Designing a nanobody against a bacterial RNA-binding protein

The starting design is a nanobody that finds no dependable position on its target, an RNA-binding protein from Pseudomonadota. All structures and binding effects here are computed from modelled interfaces, not measured.

Target, possibly one domain of the protein: MAELWIGNVADDVTDEEIKEFLIRYGFPAFDEIQRVPGAGSRPAVLLTFNNVEPHSLRSLEGRVHNLFWKNRTINVNVVPPREEE

Starting nanobody: EVQLVESGGGLVQPGGSLRLSCAASGFTFSNAGMGWFRQAPGQEREFVALIFRGGTVTDYSDSARGRFTISRDNAKNTVYLQMNSLKPEDTGVYFCAAERPRRRAKILRFDYWGQGTQVTVSS

Predicted complex (target, then binder):
Amino acid sequence: MAELWIGNVADDVTDEEIKEFLIRYGFPAFDEIQRVPGAGSRPAVLLTFNNVEPHSLRSLEGRVHNLFWKNRTINVNVVPPREEE
Amino acid sequence: EVQLVESGGGLVQPGGSLRLSCAASGFTFSNAGMGWFRQAPGQEREFVALIFRGGTVTDYSDSARGRFTISRDNAKNTVYLQMNSLKPEDTGVYFCAAERPRRRAKILRFDYWGQGTQVTVSS
Repeated sequence: MAELWIGNVADDVTDEEIKEFLIRYGFPAFDEIQRVPGAGSRPAVLLTFNNVEPHSLRSLEGRVHNLFWKNRTINVNVVPPREEE
Repeated sequence: EVQLVESGGGLVQPGGSLRLSCAASGFTFSNAGMGWFRQAPGQEREFVALIFRGGTVTDYSDSARGRFTISRDNAKNTVYLQMNSLKPEDTGVYFCAAERPRRRAKILRFDYWGQGTQVTVSS
């Protein structure tokens, strides 16, 4: 399982638009998407890939990190699941 | 009970630096994502920085990137925000926030908030 954070994605960008964008850059399709709730002015999403190793996403991260997309420069980071052990 | 207590705010001149601290208790700090948010007078609270569990993955707002650094010390249950090259537009109340820690949770939710510390950048 792997998780991917995408920061600065506008609230009106659809889940499908995000999925199609990532697939275009070589990512597998995500299995879950969560809009980050709470008190933030900067919209973000957290994506879950059930049968994907985090290493596979790290090689793709650089293709989209800091990319200008949907009128914003997005920040893309792989979230470590249990790297402390 | 979950407690987040911010400190380190104050009055500083433009171009100056401040280091904010947030002492956390009441949950397993090392498993939680932590964030900093701020609220200027007359504005909605806005994201500044976050740090994922493990401490190696961080994200910043466009206004903070390159000037602010978030870090954490799991031995002290503390998250920090080092703020450099401060500008008058950085003025506001800075809030520490914590995700609700759950062992199996895959959701990054900021359900817990501190009371805030005032940062004023004035010439």

Numbering is sequential along each chain, not by an antibody scheme. Residues are the binder's unless marked as the target's; CDR1, CDR2 and CDR3 are its binding loops.

1. Q: Does S30K/F52W/R53K cost us any predicted binding? A: Yes, it falls below the start. CDR1 gains a positive charge, while CDR2 gets a larger ring and a different basic residue. Neither design docks reliably, so contacts cannot explain the loss.

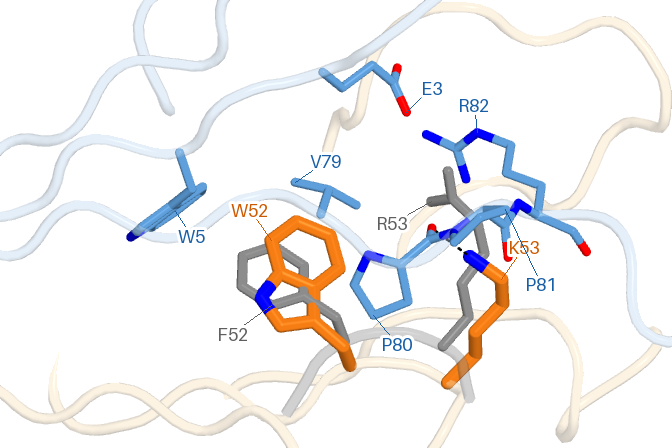
R53K and F52W with target E3, W5 and V79 to R82; close-ups show old side chains gray, new ones orange and target residues blue. Dashes in these pictures mark polar contacts in a single prediction; the text goes by what most predictions agree on, which may be fewer bonds.

2. Q: If you tried D59I/K106D/F110T, what would you anticipate? A: A predicted decline from the start. CDR2 loses an acid, and CDR3 reverses a charge and loses a ring. Again there is no trustworthy placement to interpret.

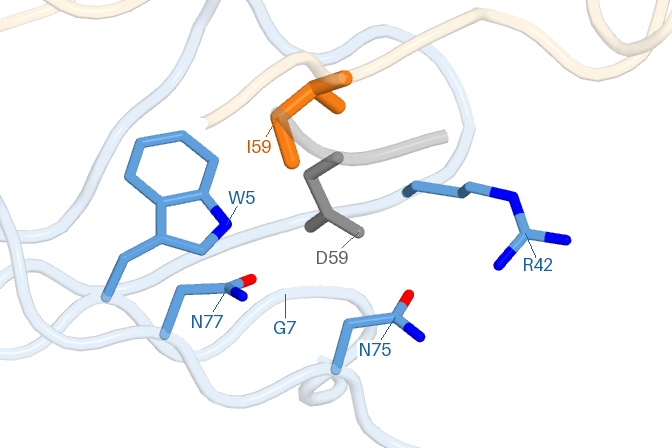
D59I with target W5, G7, R42, N75 and N77.

3. Q: State whether R53M/D59N/F110T is favourable or unfavourable. A: Unfavourable, the prediction says. Removing two CDR2 charges and the CDR3 ring leaves the placement unresolved, and the start remains the best design so far.

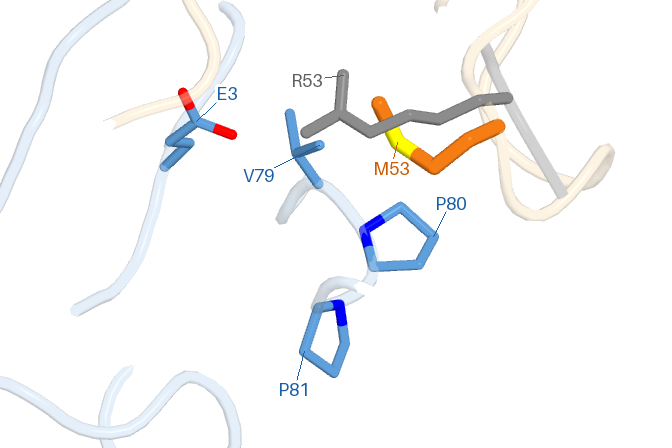
R53M with target E3, V79, P80 and P81.

4. Q: Does G33I/T58L/I107V cost us anything? A: No, it gains predicted binding, and all three substitutions carry forward. A defined pose appears. In CDR2, L58 rests against target W5, and its backbone hydrogen-bonds to target N75. In CDR3, V107 meets target P37, while I33 in CDR1 has no consistent partner. Leucine plausibly suits the tryptophan ring better than polar threonine, but no substitution can be credited alone.

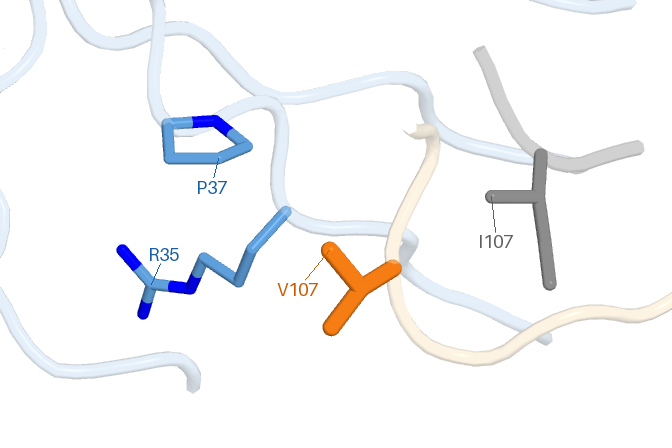
I107V with target R35 and P37, the old binder laid onto the new pose.

5. Q: What would you anticipate from T28H/V57T/K106Y? A: A predicted decline against trial 4, with the pose becoming uncertain. Previously, T28 in CDR1 and V57 in CDR2 only brush target E85 and N77 respectively, and K106 pairs backbones with target R35. These contacts single out no culprit.

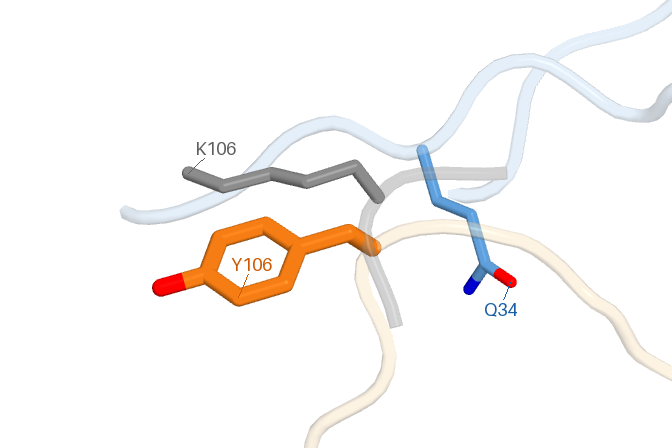
K106Y with target Q34.

6. Q: State whether F52L/R53I/R100L is favourable or unfavourable. A: Unfavourable in the model, which no longer settles on a placement. Beforehand, F52 lies against target V79 and P80, R53 forms a salt bridge with target E3, and R100 in CDR3 has no stable contact. Isoleucine cannot keep that bridge, which may contribute.

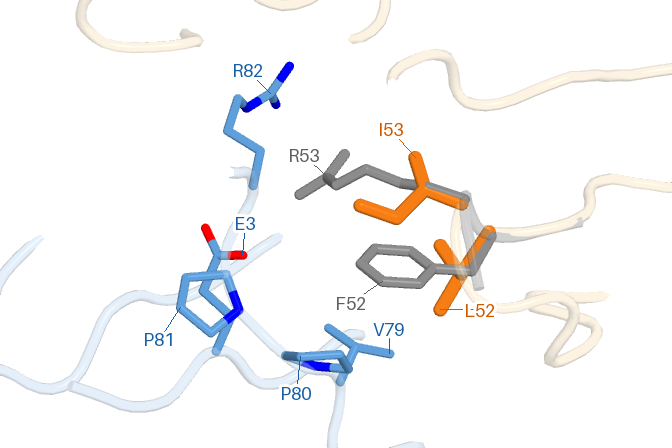
R53I and F52L laid onto the earlier pose, with target E3 and V79 to R82.

7. Q: Does N31S/F52L/L108Y cost us anything? A: Yes, predicted binding drops and the docking becomes unreliable. N31 in CDR1 had hydrogen-bonded to the backbone of target E83, while L108 in CDR3 had touched target V36 and paired backbones with target R35. With the F52 ring also gone, the cause is unclear.

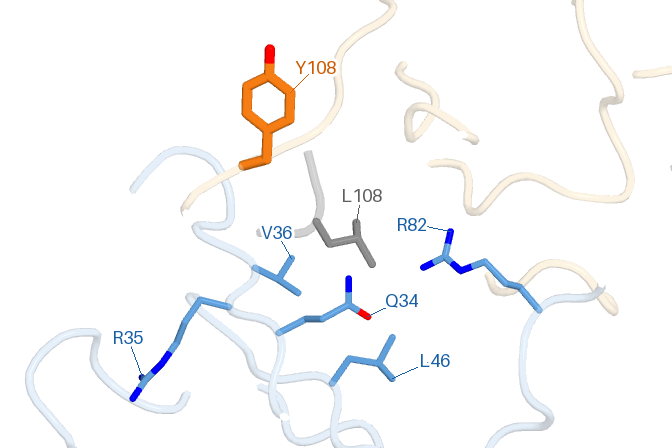
L108Y laid onto the earlier pose, with target Q34, R35, V36, L46 and R82.

8. Q: If you tried T28E/K106E/V107Y, what would you expect? A: A computed decline, with no clear pose. Glutamate at 28 might repel target E85, and tyrosine might crowd target P37, next to where K106 pairs with target R35.

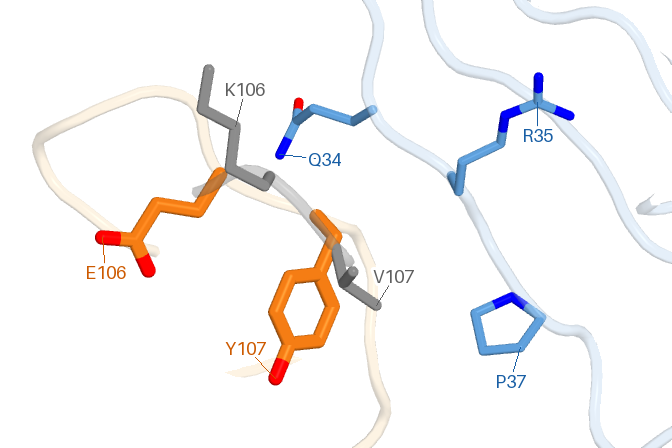
K106E and V107Y laid onto the earlier pose, with target Q34, R35 and P37.

9. Q: State whether F29I/P101L/R104G is favourable or unfavourable. A: Strongly favourable for predicted binding; this becomes the best design so far. Position 29 in CDR1 has no consistent contact before or after. In CDR3, position 101 trades a glancing contact with target R82 for one with target L46, and 104 stops brushing target E32. Elsewhere, N31, R53 and T56 gain packing against target E83, V79 and N77 respectively. The benefit may therefore be indirect, through loop shape.

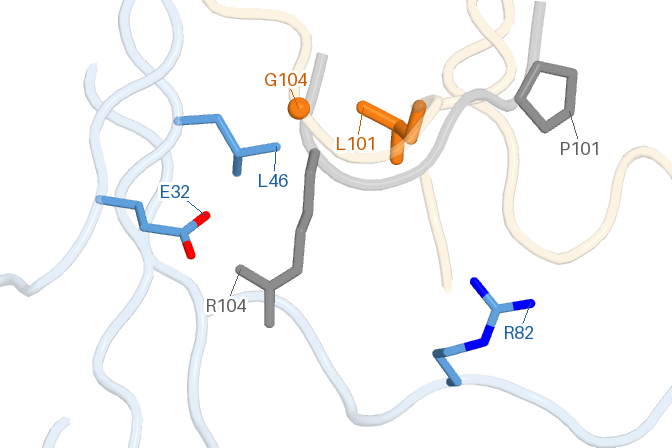
P101L and R104G with target E32, L46 and R82.

10. Q: Does F52L/R53W/L108Y cost us anything? A: Yes, predicted binding falls below trial 9. L52 keeps target V79 but loses target L46. W53 still lies along target V79 and R82, without the salt bridge to target E3. Y108 keeps leucine's contacts, yet nearby A105 and K106 lose their backbone bonds to target Q34 and R35. Larger rings seemingly do not repay these losses.

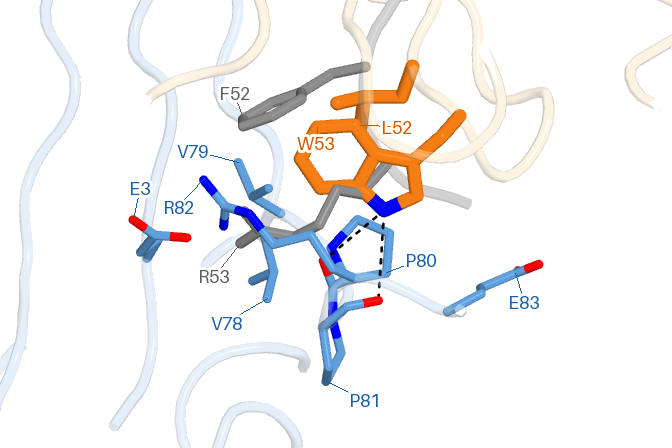
R53W and F52L with target E3 and V78 to E83.

11. Q: What would you anticipate from T28N/S30Q/F52L? A: A large predicted decline. N28 hydrogen-bonds to target E85, where threonine packed, but Q30 only grazes target E83, and N31 loses its packing against target R82 and E83. L52 leaves target L46 and V79 for target W5. Both loops appear less well seated.

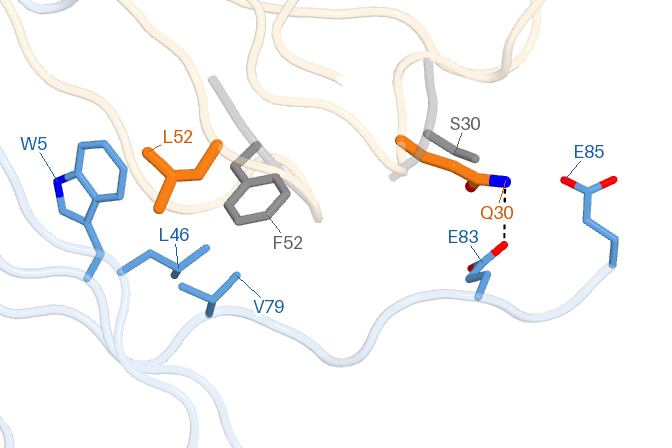
F52L and S30Q with target W5, L46, V79, E83 and E85.

12. Q: State whether I33V/R53W/L108I is favourable or unfavourable. A: Unfavourable, as modelled. I108 preserves leucine's contacts, and V33 gives up only a faint touch on target W5. W53 again lacks the bridge to target E3, a plausible cost despite a new one between R100 and target E85.

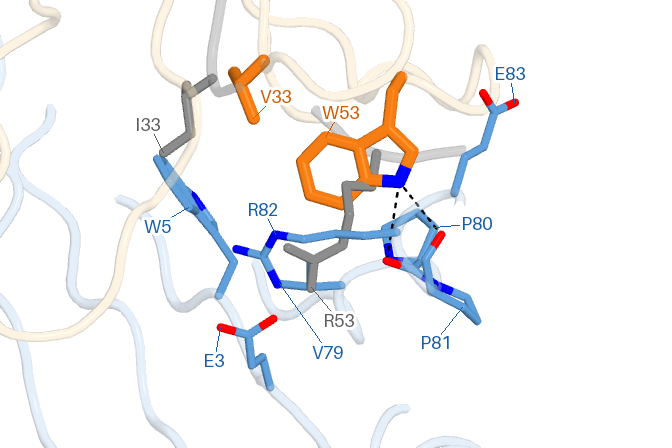
R53W and I33V with target E3, W5 and V79 to E83.

13. Q: Does L50I/F52G/L108V cost us anything? A: Yes, much predicted binding is lost. I50 in CDR2 still meets target W5, and V108 retains leucine's partners. Glycine at 52, however, has no side chain to cover target L46 and V79, making that lost hydrophobic contact the likeliest explanation.

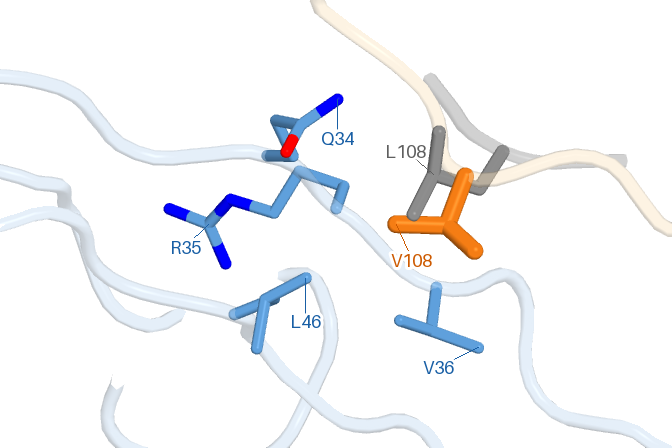
L108V with target Q34, R35, V36 and L46.

14. Q: If you tried N31H/D59Q/A105S, what would you anticipate? A: A predicted decline, with a shifted pose. H31 loses asparagine's hydrogen bonds to target E83 and E85. Q59 reaches target W5 and the backbone of target R42, but cannot form aspartate's salt bridge to that arginine. S105 merely skims target I33 and Q34, whereas alanine's backbone bonded to the latter.

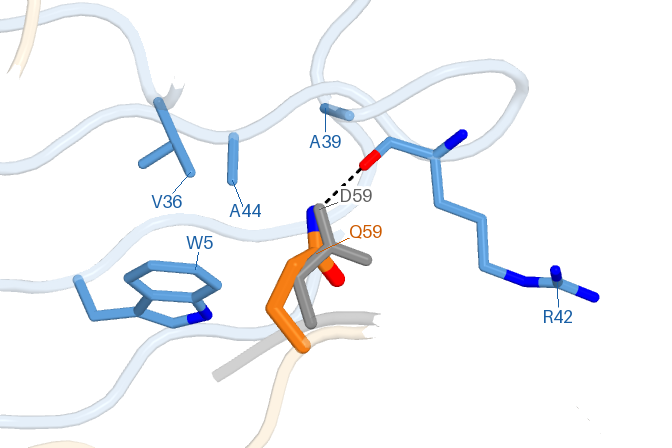
D59Q with target W5, V36, A39, R42 and A44, the old binder laid onto the new pose.

15. Q: State whether N31F/G55Y/D59T is favourable or unfavourable. A: Strongly unfavourable in the prediction, and the binder moves. F31 touches target E83 but cannot supply asparagine's hydrogen bonds. T59 exchanges the bridge to target R42 for contact with target W5, and Y55 in CDR2, like glycine, finds no partner. Packing seems a poor replacement for these polar links.

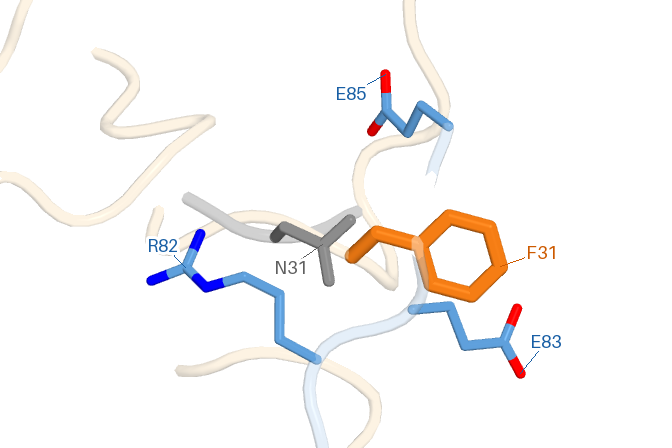
N31F with target R82, E83 and E85.

16. Q: What would you expect from I33G/G55S/L58T? A: A large computed decline. Restoring the starting residues at 33 and 58 removes their contacts with target W5 and the backbone bond to target N75, and the pose shifts. Position 55 remains unengaged. This supports a role for L58 without isolating it.

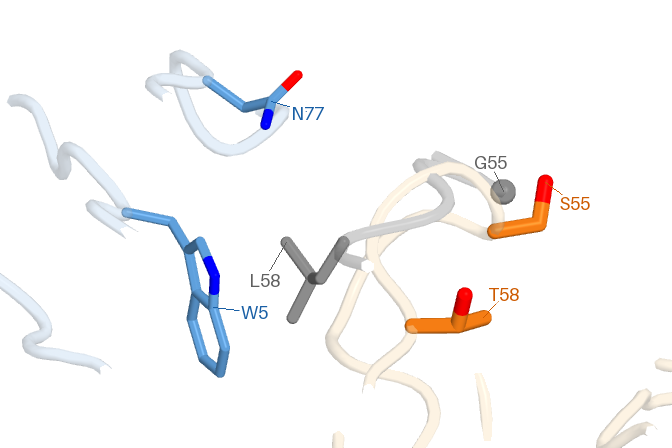
L58T and G55S with target W5 and N77.

17. Q: Does N31R/R53M/L58F cost us anything? A: Yes, predicted binding falls sharply as the binder repositions. R31 only grazes target E85, without asparagine's hydrogen bonds. M53 loses the bridge to target E3, and F58 holds neither target W5 nor target N75. Hydrophobicity alone is apparently insufficient at 58.

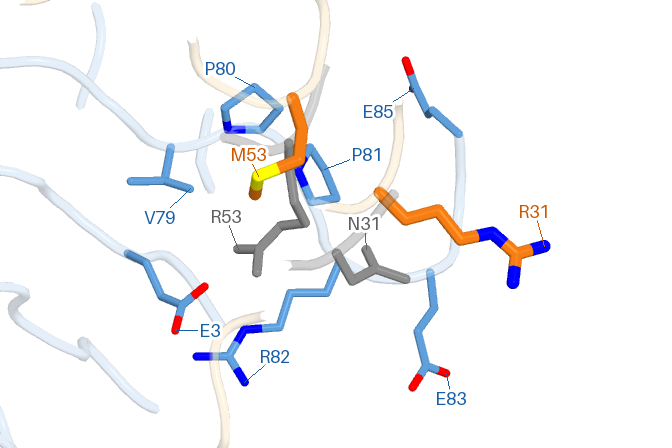
R53M and N31R with target E3, V79 to E83, and E85.

18. Q: State whether L58F/K106W/L108W is favourable or unfavourable. A: Strongly unfavourable by prediction, with no reliable placement left. The original residues meet target W5 and the target strand around R35. Three bulky rings may not fit there, though no new contacts are available to confirm it.

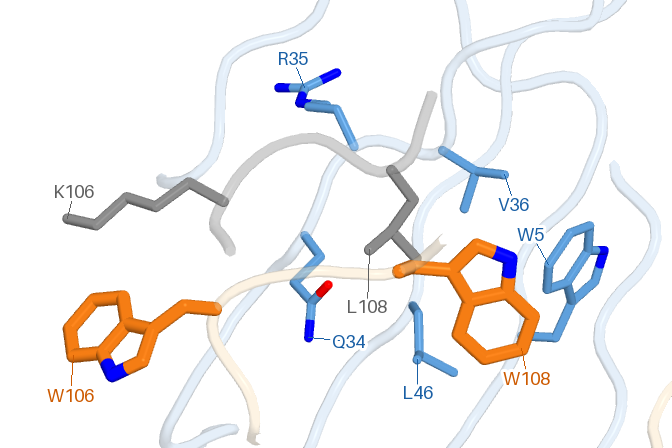
L108W and K106W with target W5, Q34, R35, V36 and L46.

19. Q: Does S30Y/D59L/R109L cost us anything? A: Yes, a great deal of predicted binding. In an altered pose, Y30 leaves target E83, and neighbouring N31 loses its hydrogen bonds. L59 lies against target W5 and V36 instead of pairing with target R42, while L109 in CDR3 drops a marginal contact with target P37. Again, new packing seems not to offset lost polar links.

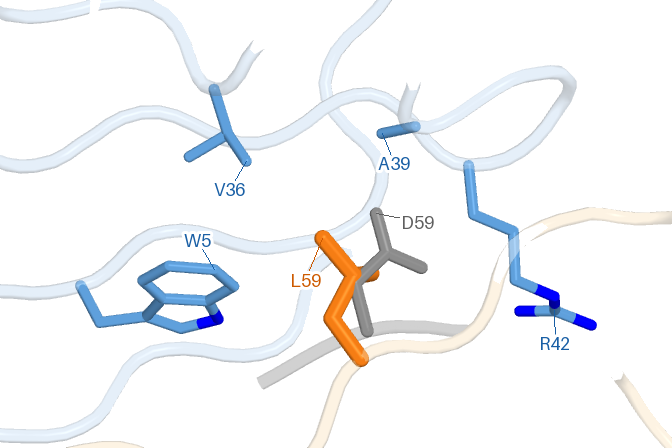
D59L with target W5, V36, A39 and R42, the old binder laid onto the new pose.

The best design overall comes from trial 9 and carries F29I/G33I/T58L/P101L/R104G/I107V. It is predicted to bind far better than the start, with a confidently modelled interface.

Final sequence: EVQLVESGGGLVQPGGSLRLSCAASGFTISNAIMGWFRQAPGQEREFVALIFRGGTVLDYSDSARGRFTISRDNAKNTVYLQMNSLKPEDTGVYFCAAERLRRGAKVLRFDYWGQGTQVTVSS

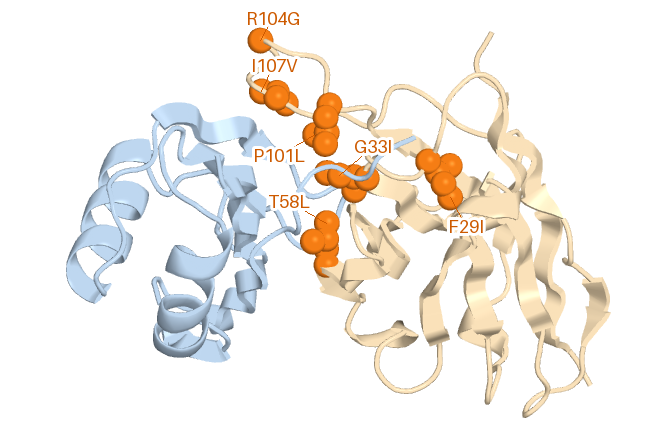
The final complex, target pale blue and binder pale orange, with side chains that differ from the start as orange spheres.

What does this target want? Substitutions always come in groups here, so individual preferences are inferred. The predictions favour a hydrophobic centre: L50 and L58 against target W5, and phenylalanine at 52 across target L46 and V79. Around it they favour matched polar partners: arginine at 53 for target E3, aspartate at 59 for target R42, and a compact S30 and hydrogen-bonding N31 at the target's acidic tail, where framework R72 and N74 also engage target E83.

In CDR3, they favour backbone bonds from 105, 106 and 108 to target Q34 and R35, with aliphatic V107 on target P37 and L108 on target V36 and L46. They also favour keeping I29, L101 and G104 together, despite their scant direct contact. They argue against shrinking 52, neutralising 53 or 59, and placing bulky rings at 30, 31, 58 or 106 to 108.